Q: What chemical problem does this site on a BrnT family toxin from Alphaproteobacteria pose for an antibody Fv?

A: Exposed hydrophobic side chains lie among charged groups and backbone atoms, so a binder has to cover the greasy parts without stranding the polar ones. All structures and outcomes here are computed, not measured.

Q: The target sequence is: MEFEWDENKRLANIAKHGIDFRIAITVFLAPAALRRSDRNEERWITIGPVRHRLVAVVWTPRGEAKRIISARPARPDEREDYARHVGGHPVG

The starting Fv is: VH: QVQLVQSGAEVKKPGASVKVSCKASGYSSINAAIHWVRQAPGQGLEWMGRIFPYSRFTKYAPRLQDRVTMTRDTSTSTVYMELSSLRSEDTAVYYCAREEMYLSGMEYWGQGTTVTVSS VL: DVVMTQSPLSLPVTLGQPASISCKSSQSRMKEVLVFLLNWFQQRPGQSPRRLIYEGSIRASGVPDRFSGSGSGTDFTLKISRVEAEDVGVYYCMQGLYQPPTFGQGTRLEIK

In silico complex, binder last:
């Protein structure tokens, strides 16, 4: 499992979202929801837990590696998507 | 106060299978994982795999993936590890361990289940 | 599989003195991330393992502050500032970044 990123983007992502790409890649080690980018067939969004919150990690394939583009708090629709795909709270 | 209680010791012959249970109290997070780790007599720890009991996603150590199966029963808060085609080198104490916070490590460990494989 | 090499493998310590255990990864790819998935465990004689440190340096709940973890890249250290009799046991590091997760071979701490 291989990852890469632009270092300046990693630092900017910390400043903007408080999320370091170095910890964000842990989203790929647990069950997660997956979406395609609306405008880029080669671009994906993985939604899953990072520490104690749901995070949307935007990435693109680069050979065998995933290039991390951004990591941000999951939006409400992404949280719903996560719950549907990985088994959220059971409805009684 | 999470507690993990494992099933009792097992004695098996080569070629048989063993299924060890691990019951967790306070099982509540969809992000929690149960790991299985074994320890042969006088040896170190070997990670066998993990299951996310709510989603049923599993990951197995490559060396064991053709012989190990992990399953769960969420109604009883119990996970199971089954190891098939047993060999003498599978003699070990088998631990379950719970990871409550994703990638926080294995916070809580069961008491261990001794499995002895002998002819 | 990635090898986590611990040293020393046997560590006799005088009561009240410090102890230090080293753990080194055989894999350096993505080493800047490894610390976040680096854990330390203690196994007292006859007991199950117990988590001491996670994310390289964060003490688990109930772990005395005489235990500390440090390190970065491929090199990590567990320190006990003043060894007590209850610290006897085997200490393991574990990495969760490279699949499969792997433990170090263990360090046996003994009181001399």
């Amino acid at each position: 499992m291989e990852f890469e990123w632009d270092e300046n983007k990693r630092l900017a992502n910390i400043a903007k979202h408080g999320i370091d790409f170095r910890i964000a890649i842990t989203v790929f080690l647990a069950p997660a929801a997956l979406r395609r980018s609306d405008r880029n067939e080669e671009r994906w969004i993985t939604i899953g837990p990072v520490r104690h919150r749901l995070v949307a990690v935007v990435w693109t394939p680069r050979g065998e590696a995933k290039r991390i583009i951004s990591a941000r708090p999951a939006r409400p629709d992404e949280r719903e998507d996560y719950a549907r795909h990985v088994g959220g709270h059971p409805v009684g | 106060q999470v507690q993990l209680v494992q099933s009792g010791a097992e004695v098996k012959k080569p070629g048989a299978s063993v299924k060890v249970s691990c019951k967790a109290s306070g099982y509540s997070s969809i992000n929690a994982a149960i790991h299985w780790v074994r320890q042969a007599p006088g040896q170190g720890l070997e990670w066998m795999g993990r299951i996310f009991p709510y989603s049923r996603f599993t990951k197995y150590a490559p060396r064991l993936q053709d012989r190990v199966t992990m399953t769960r029963d969420t109604s009883t808060s119990t996970v199971y590890m089954e190891l098939s085609s047993l060999r003498s080198e599978d003699t070990a104490v088998y631990y379950c361990a719970r990871e409550e916070m994703y990638l926080s490590g294995m916070e809580y460990w069961g008491q261990g289940t001794t499995v002895t494989v002998s002819s | 599989d990635v090898v986590m090499t611990q040293s020393p493998l046997s560590l006799p310590v005088t009561l009240g003195q410090p102890a230090s255990i080293s753990c080194k990864s055989s894999q350096s790819r993505m080493k800047e991330v490894l610390v976040f998935l680096l854990n330390w465990f203690q196994q007292r004689p006859g007991q199950s393992p117990r988590r001491l440190i996670y994310e390289g340096s964060i003490r688990a709940s109930g772990v005395p502050d005489r235990f500390s973890g440090s390190g970065s890249g491929t090199d990590f250290t567990l320190k006990i500032s003043r060894v007590e009799a209850e610290d006897v046991g085997v200490y393991y590091c574990m990495q969760g970044l490279y699949q499969p997760p792997t433990f170090g071979q263990g360090t046996r701490l003994e009181i001399k």

Numbering runs sequentially along each chain; binder residues carry VH or VL, and unlabelled ones are the target's. What does VH L103I do in CDR-H3?

A: The modelled interaction gets stronger, and this variant becomes the parent sequence, on which further replacements are made. The leucine rests against T26, whereas the isoleucine has no consistent partner; elsewhere, VH S55 gains V86. The branched side chain may reposition the loop, but the local contacts do not explain the gain.

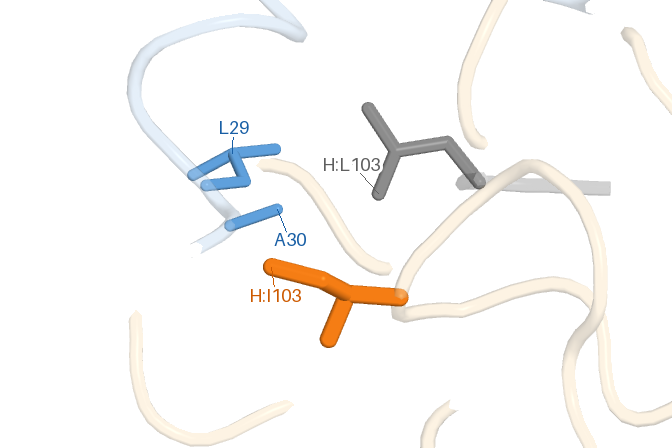
VH L103I near target L29 and A30, with the old binder overlaid on the new pose, the old side chain gray, the new one orange and target residues blue. Throughout, dashed lines are the polar contacts of just the one model drawn; the text goes by what most predictions agree on, which may be fewer bonds.

Q: What about VH Y102K with VL L97G?

A: The modelled interaction becomes far weaker, so the parent sequence stays. In that parent, VH Y102 lies against R51 and VL L97 grazes I25; the variant cannot be placed reliably on the target. Lysine near arginine could be repelled, and glycine could loosen CDR-L3, but their effects cannot be separated.

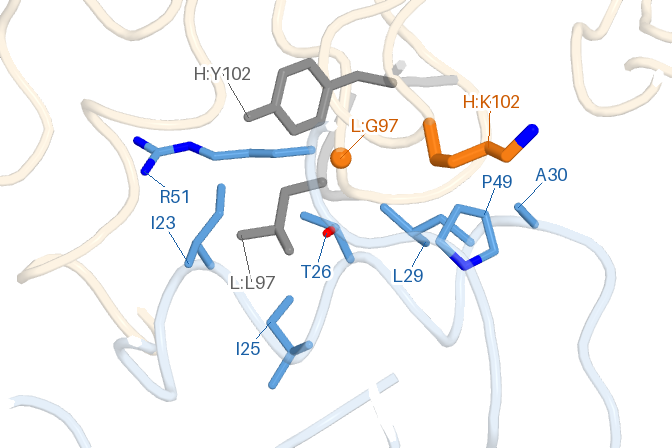
VH Y102K and VL L97G overlaid on the earlier pose, near target I25, L29 and R51.

Q: How does VH S55W fare in CDR-H2?

A: It weakens the modelled interaction and is dropped. Tryptophan keeps the serine's contact with V86 and adds P31, but the binder shifts and VH R50 loses its hydrogen bond to the L29 backbone. The ring probably needs more room than this spot offers.

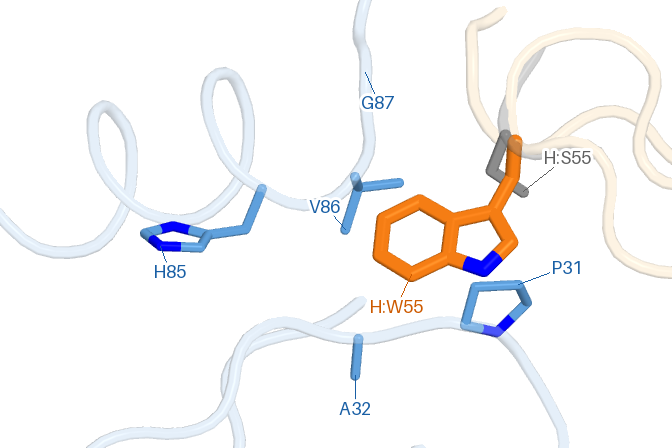
VH S55W beside target P31, H85 and V86.

Q: And VH I30W in CDR-H1?

A: The modelled interaction is essentially unchanged, and isoleucine stays. It only brushes Y82 and H89, while tryptophan settles against Y82 and V86, so closer contact need not bring a benefit.

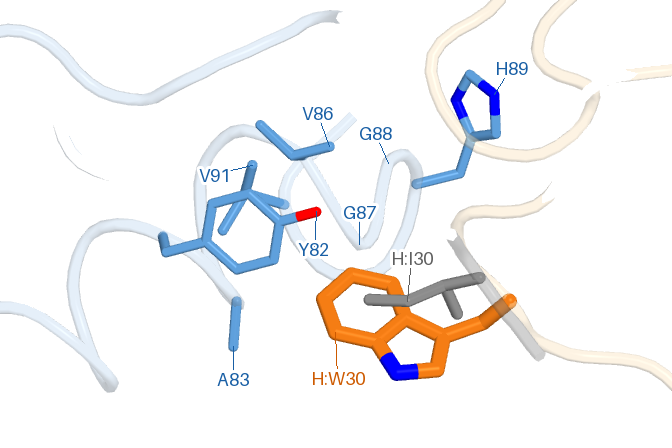
VH I30W beside target Y82, V86 and H89.

Q: What comes of VH F52Y with VL L97F?

A: This step strengthens the modelled interaction, and both replacements enter the parent sequence. The tyrosine covers A30 and P31 just as phenylalanine does. In CDR-L3, a leucine that skims I25 gives way to a ring seated against F3 and I25, plausibly filling out a hydrophobic patch. L29 also trades VL L37 for VL Q99 as a partner. This step alone cannot divide the credit.

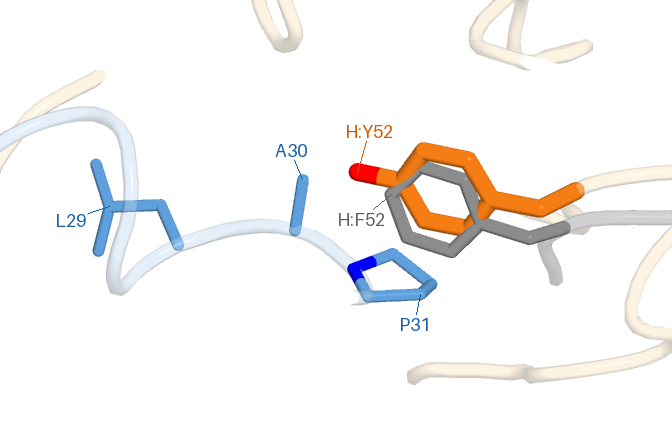
VH F52Y beside target L29, A30 and P31.

Q: What does VH Y27F do?

A: It leaves the modelled interaction about level and is not kept. Neither ring at this CDR-H1 position holds a lasting contact with the target, which may be why the hydroxyl matters little.

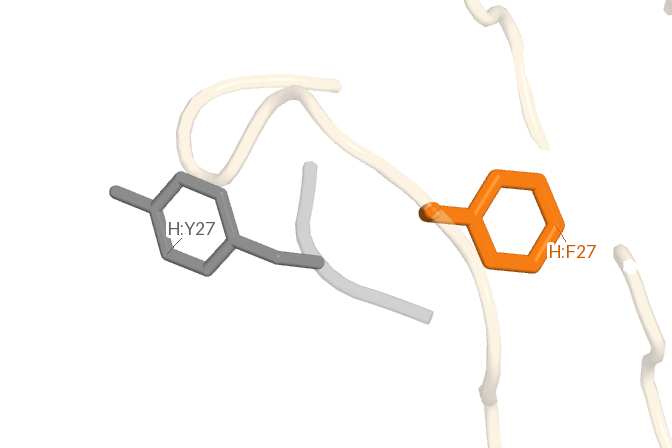
VH Y27F with the old binder overlaid on the new pose and no target residue close enough to draw.

Q: How about VH S55F with VL L37M?

A: The modelled interaction gets much weaker, and the pair is set aside. Phenylalanine still touches V86 but lacks the serine's backbone-to-backbone hydrogen bond with it. In CDR-L1, methionine meets T26 as leucine does, while VL Q99 loses L29. Bulk in CDR-H2 may again be a problem, though the methionine could contribute.

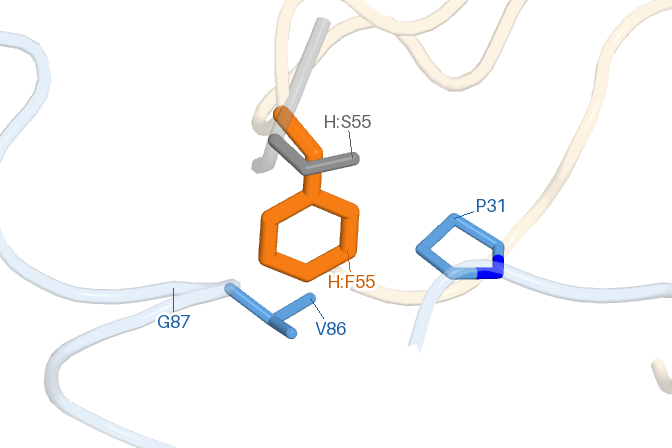
VH S55F beside target P31, V86 and G87.

Q: And VH Y102W with VL L37H?

A: A far weaker modelled interaction results, so neither is kept. The parent's tyrosine contacts R51 and its leucine contacts T26, but the variant has no trustworthy bound arrangement to compare. Crowding by tryptophan and a polar histidine on a largely hydrophobic surface are both possible causes.

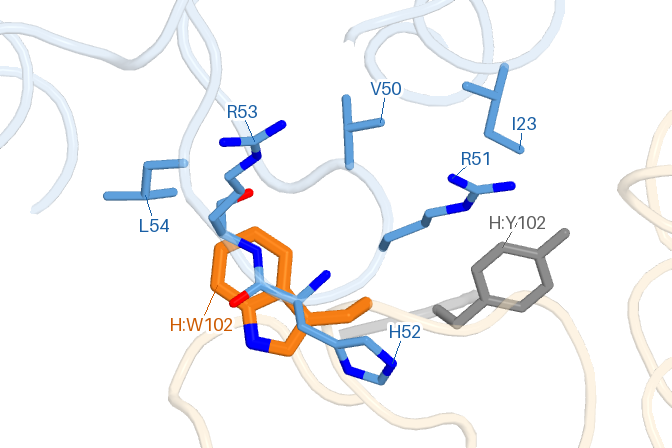
VH Y102W overlaid on the earlier pose, near target I23, R51 and H52.

Q: What happens with VH N31F in CDR-H1?

A: The modelled interaction holds about steady, and the parent sequence is unchanged. Asparagine touches P49 and hydrogen bonds to Y82; phenylalanine lies against P49, L54 and Y82. The added nonpolar contact may roughly repay the lost bond.

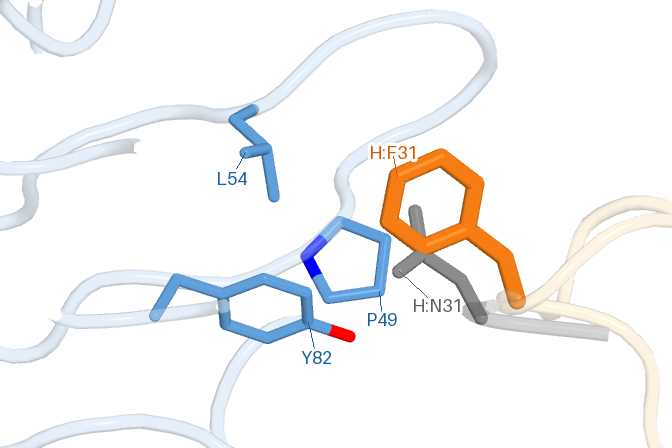
VH N31F beside target P49, L54 and Y82.

Q: What about VH N31L/M101E?

A: There is no real change in the modelled interaction, and neither carries forward. Leucine gives up the Y82 hydrogen bond while touching P49, Y82 and V91, and VH I30 also reaches V91. In CDR-H3, glutamate swaps methionine's packing against H52 for a hydrogen bond from its own backbone. These trades may cancel.

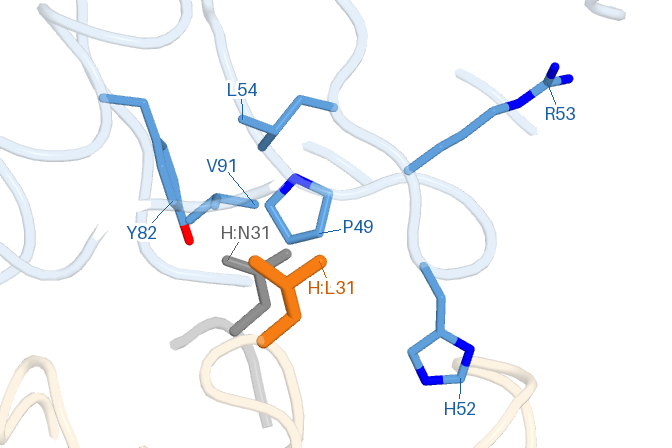
VH N31L beside target P49, Y82 and V91.

Q: How does VL F97I fare?

A: The modelled interaction weakens, so phenylalanine stays. Its ring covers F3 and I25, whereas isoleucine only grazes M1, T26 and L29, and VL M30 loses W5. As a single replacement, this suggests that hydrophobicity is not enough here and that the ring's reach or flat shape matters.

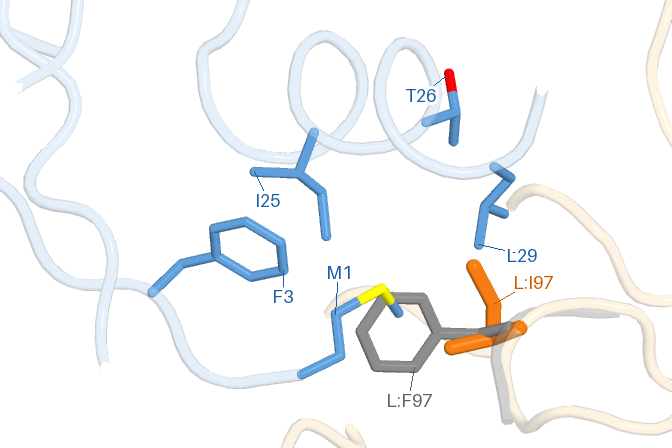
VL F97I among target M1, F3, I25, T26 and L29.

Q: What follows from VH I30Q with VL F36W?

A: Together they weaken the modelled interaction and are dropped. Both positions keep their partners, H89 for the first and R22 and I23 for the second. VH I103 gains T26, and L29 passes from VL Q99 to VL L37. These contacts offer no clear reason for the decline.

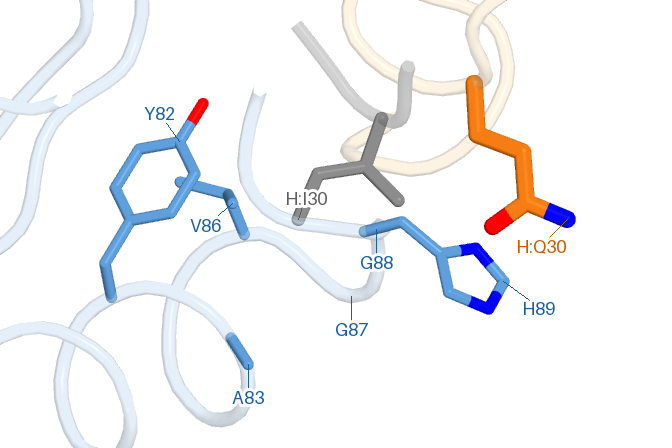
VH I30Q beside target Y82, V86 and H89.

Q: And VH N31F/S55L?

A: The modelled interaction is weaker, leaving the parent sequence in place. Phenylalanine again exchanges the Y82 hydrogen bond for wider packing. Leucine touches P31 and V86 but loses the backbone hydrogen bond to V86, and VH Y52 comes off A30. Since VH N31F alone is neutral in this parent, the leucine is the likelier cause.

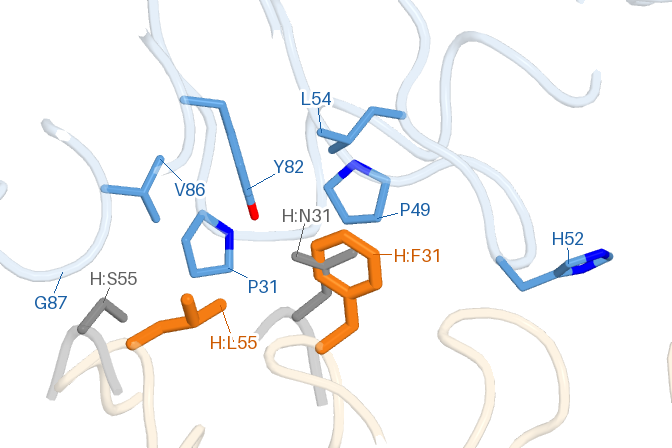
VH N31F/S55L near target P31, P49, L54, Y82 and V86.

Q: What does VH M101D do?

A: It makes the modelled interaction stronger and joins the parent sequence. Methionine simply leans on H52, while aspartate touches both R51 and H52 and hydrogen bonds to their backbone. VH Y102 moves from R51 to L29, and VH I103 gains T26. A short carboxylate seems well suited to backbone amides beside a basic residue; the longer glutamate, seen only alongside VH N31L, brings no such gain.

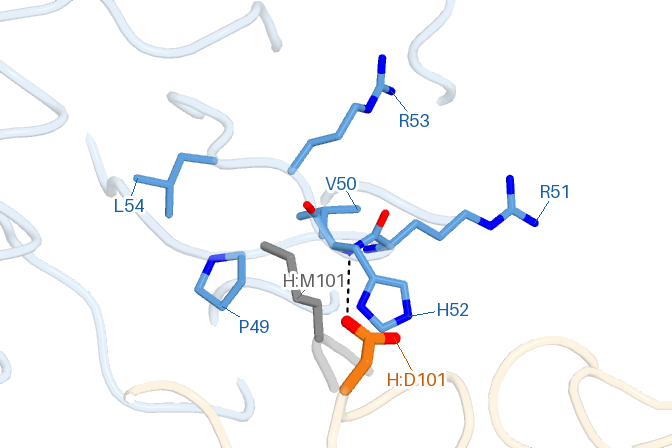
VH M101D beside target R51, H52 and R53.

Q: How about VH N31F/Y102V?

A: The modelled interaction gets stronger, and both are carried forward. Phenylalanine forgoes the Y82 hydrogen bond but adds H52 and L54 to the contacts with P49 and Y82. Valine keeps the tyrosine's L29 and adds T26. VH Y52 gains a hydrogen bond to the L29 backbone and VH Y54 reaches V86 and G87, although VH D101 loses both bonds to the target backbone. The earlier neutrality of VH N31F hints at a role for valine, but the parent differs now, so the credit stays with the pair.

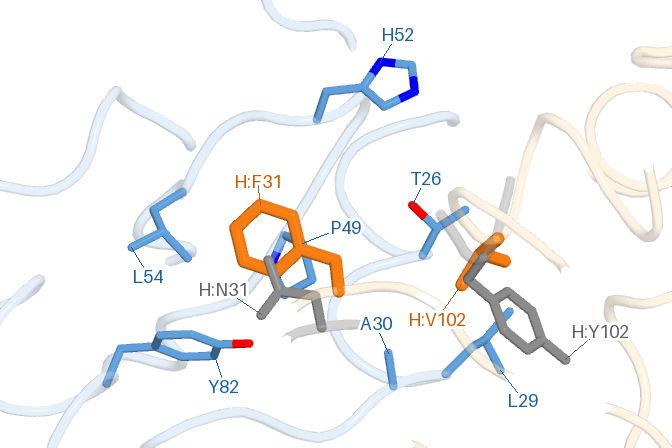
VH N31F/Y102V near target T26, L29, P49, H52, L54 and Y82.

Q: What happens with VH S55D/I103Y?

A: The modelled interaction weakens sharply, and neither is kept. Aspartate stays against V86, but tyrosine leaves the isoleucine's partners I23, T26 and R51 to touch L29 and bond to its backbone. VH Y52 loses its own bond there, and VH Y54 slips from V86 and G87 to H89. New contacts of VH I30 with H89 and VH V102 with P49 do not compensate. Either replacement could be unsettling CDR-H2.

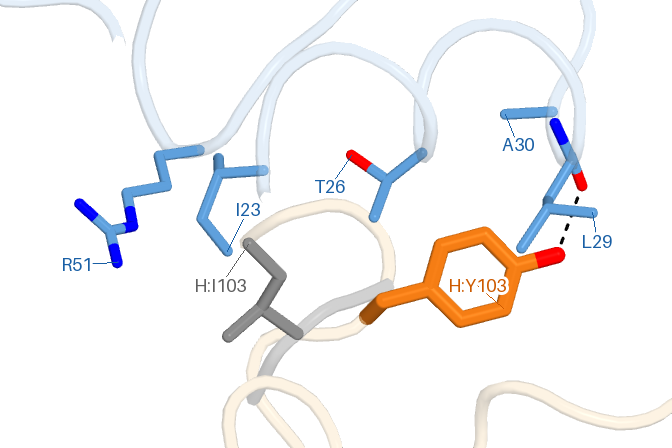
VH I103Y among target I23, T26, L29 and R51.

Q: Which design comes out best overall?

A: The one carrying VH N31F/F52Y/M101D/Y102V/L103I and VL L97F. Its interface is confidently predicted, and its modelled interaction is far stronger than the starting Fv's.

Its sequence is: VH: QVQLVQSGAEVKKPGASVKVSCKASGYSSIFAAIHWVRQAPGQGLEWMGRIYPYSRFTKYAPRLQDRVTMTRDTSTSTVYMELSSLRSEDTAVYYCAREEDVISGMEYWGQGTTVTVSS VL: DVVMTQSPLSLPVTLGQPASISCKSSQSRMKEVLVFLLNWFQQRPGQSPRRLIYEGSIRASGVPDRFSGSGSGTDFTLKISRVEAEDVGVYYCMQGFYQPPTFGQGTRLEIK

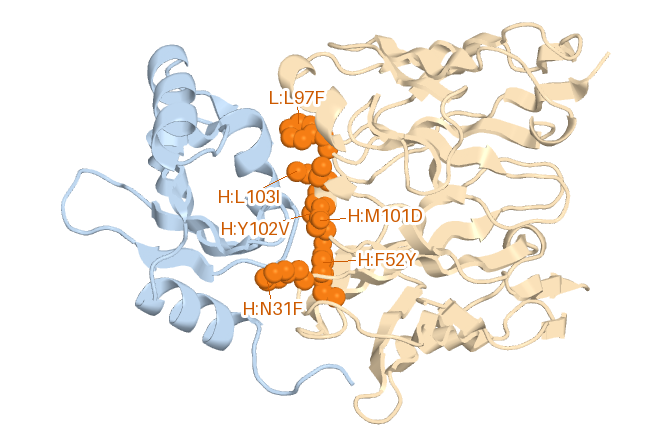
The whole final complex, with the target pale blue, the binder pale orange and side chains that differ from the start as orange spheres.

Q: What does this target want from a binder?

A: The predictions favor aromatic rings on its hydrophobic patches: most clearly VL F97 on F3 and I25, with VH Y52 and VH F57 around P31 and, less certainly, VH F31 on P49, L54 and Y82. In CDR-H3 they favor compact side chains, with acidic VH D101 at H52 and branched, nonpolar VH V102 and VH I103 around T26. VL M30, VL V33, VL F36 and VL L37 extend the nonpolar cover. Polar partners complete it, as VH R50 and VH Y52 bond to the L29 backbone, while VL R29 forms a salt bridge with E2 and VL E55 with R51.

They disfavor bulk in place of VH S55 and an aliphatic residue in place of VL F97. Lysine or tryptophan at VH 102 and tyrosine at VH 103 also look risky, though each appears only in a pair.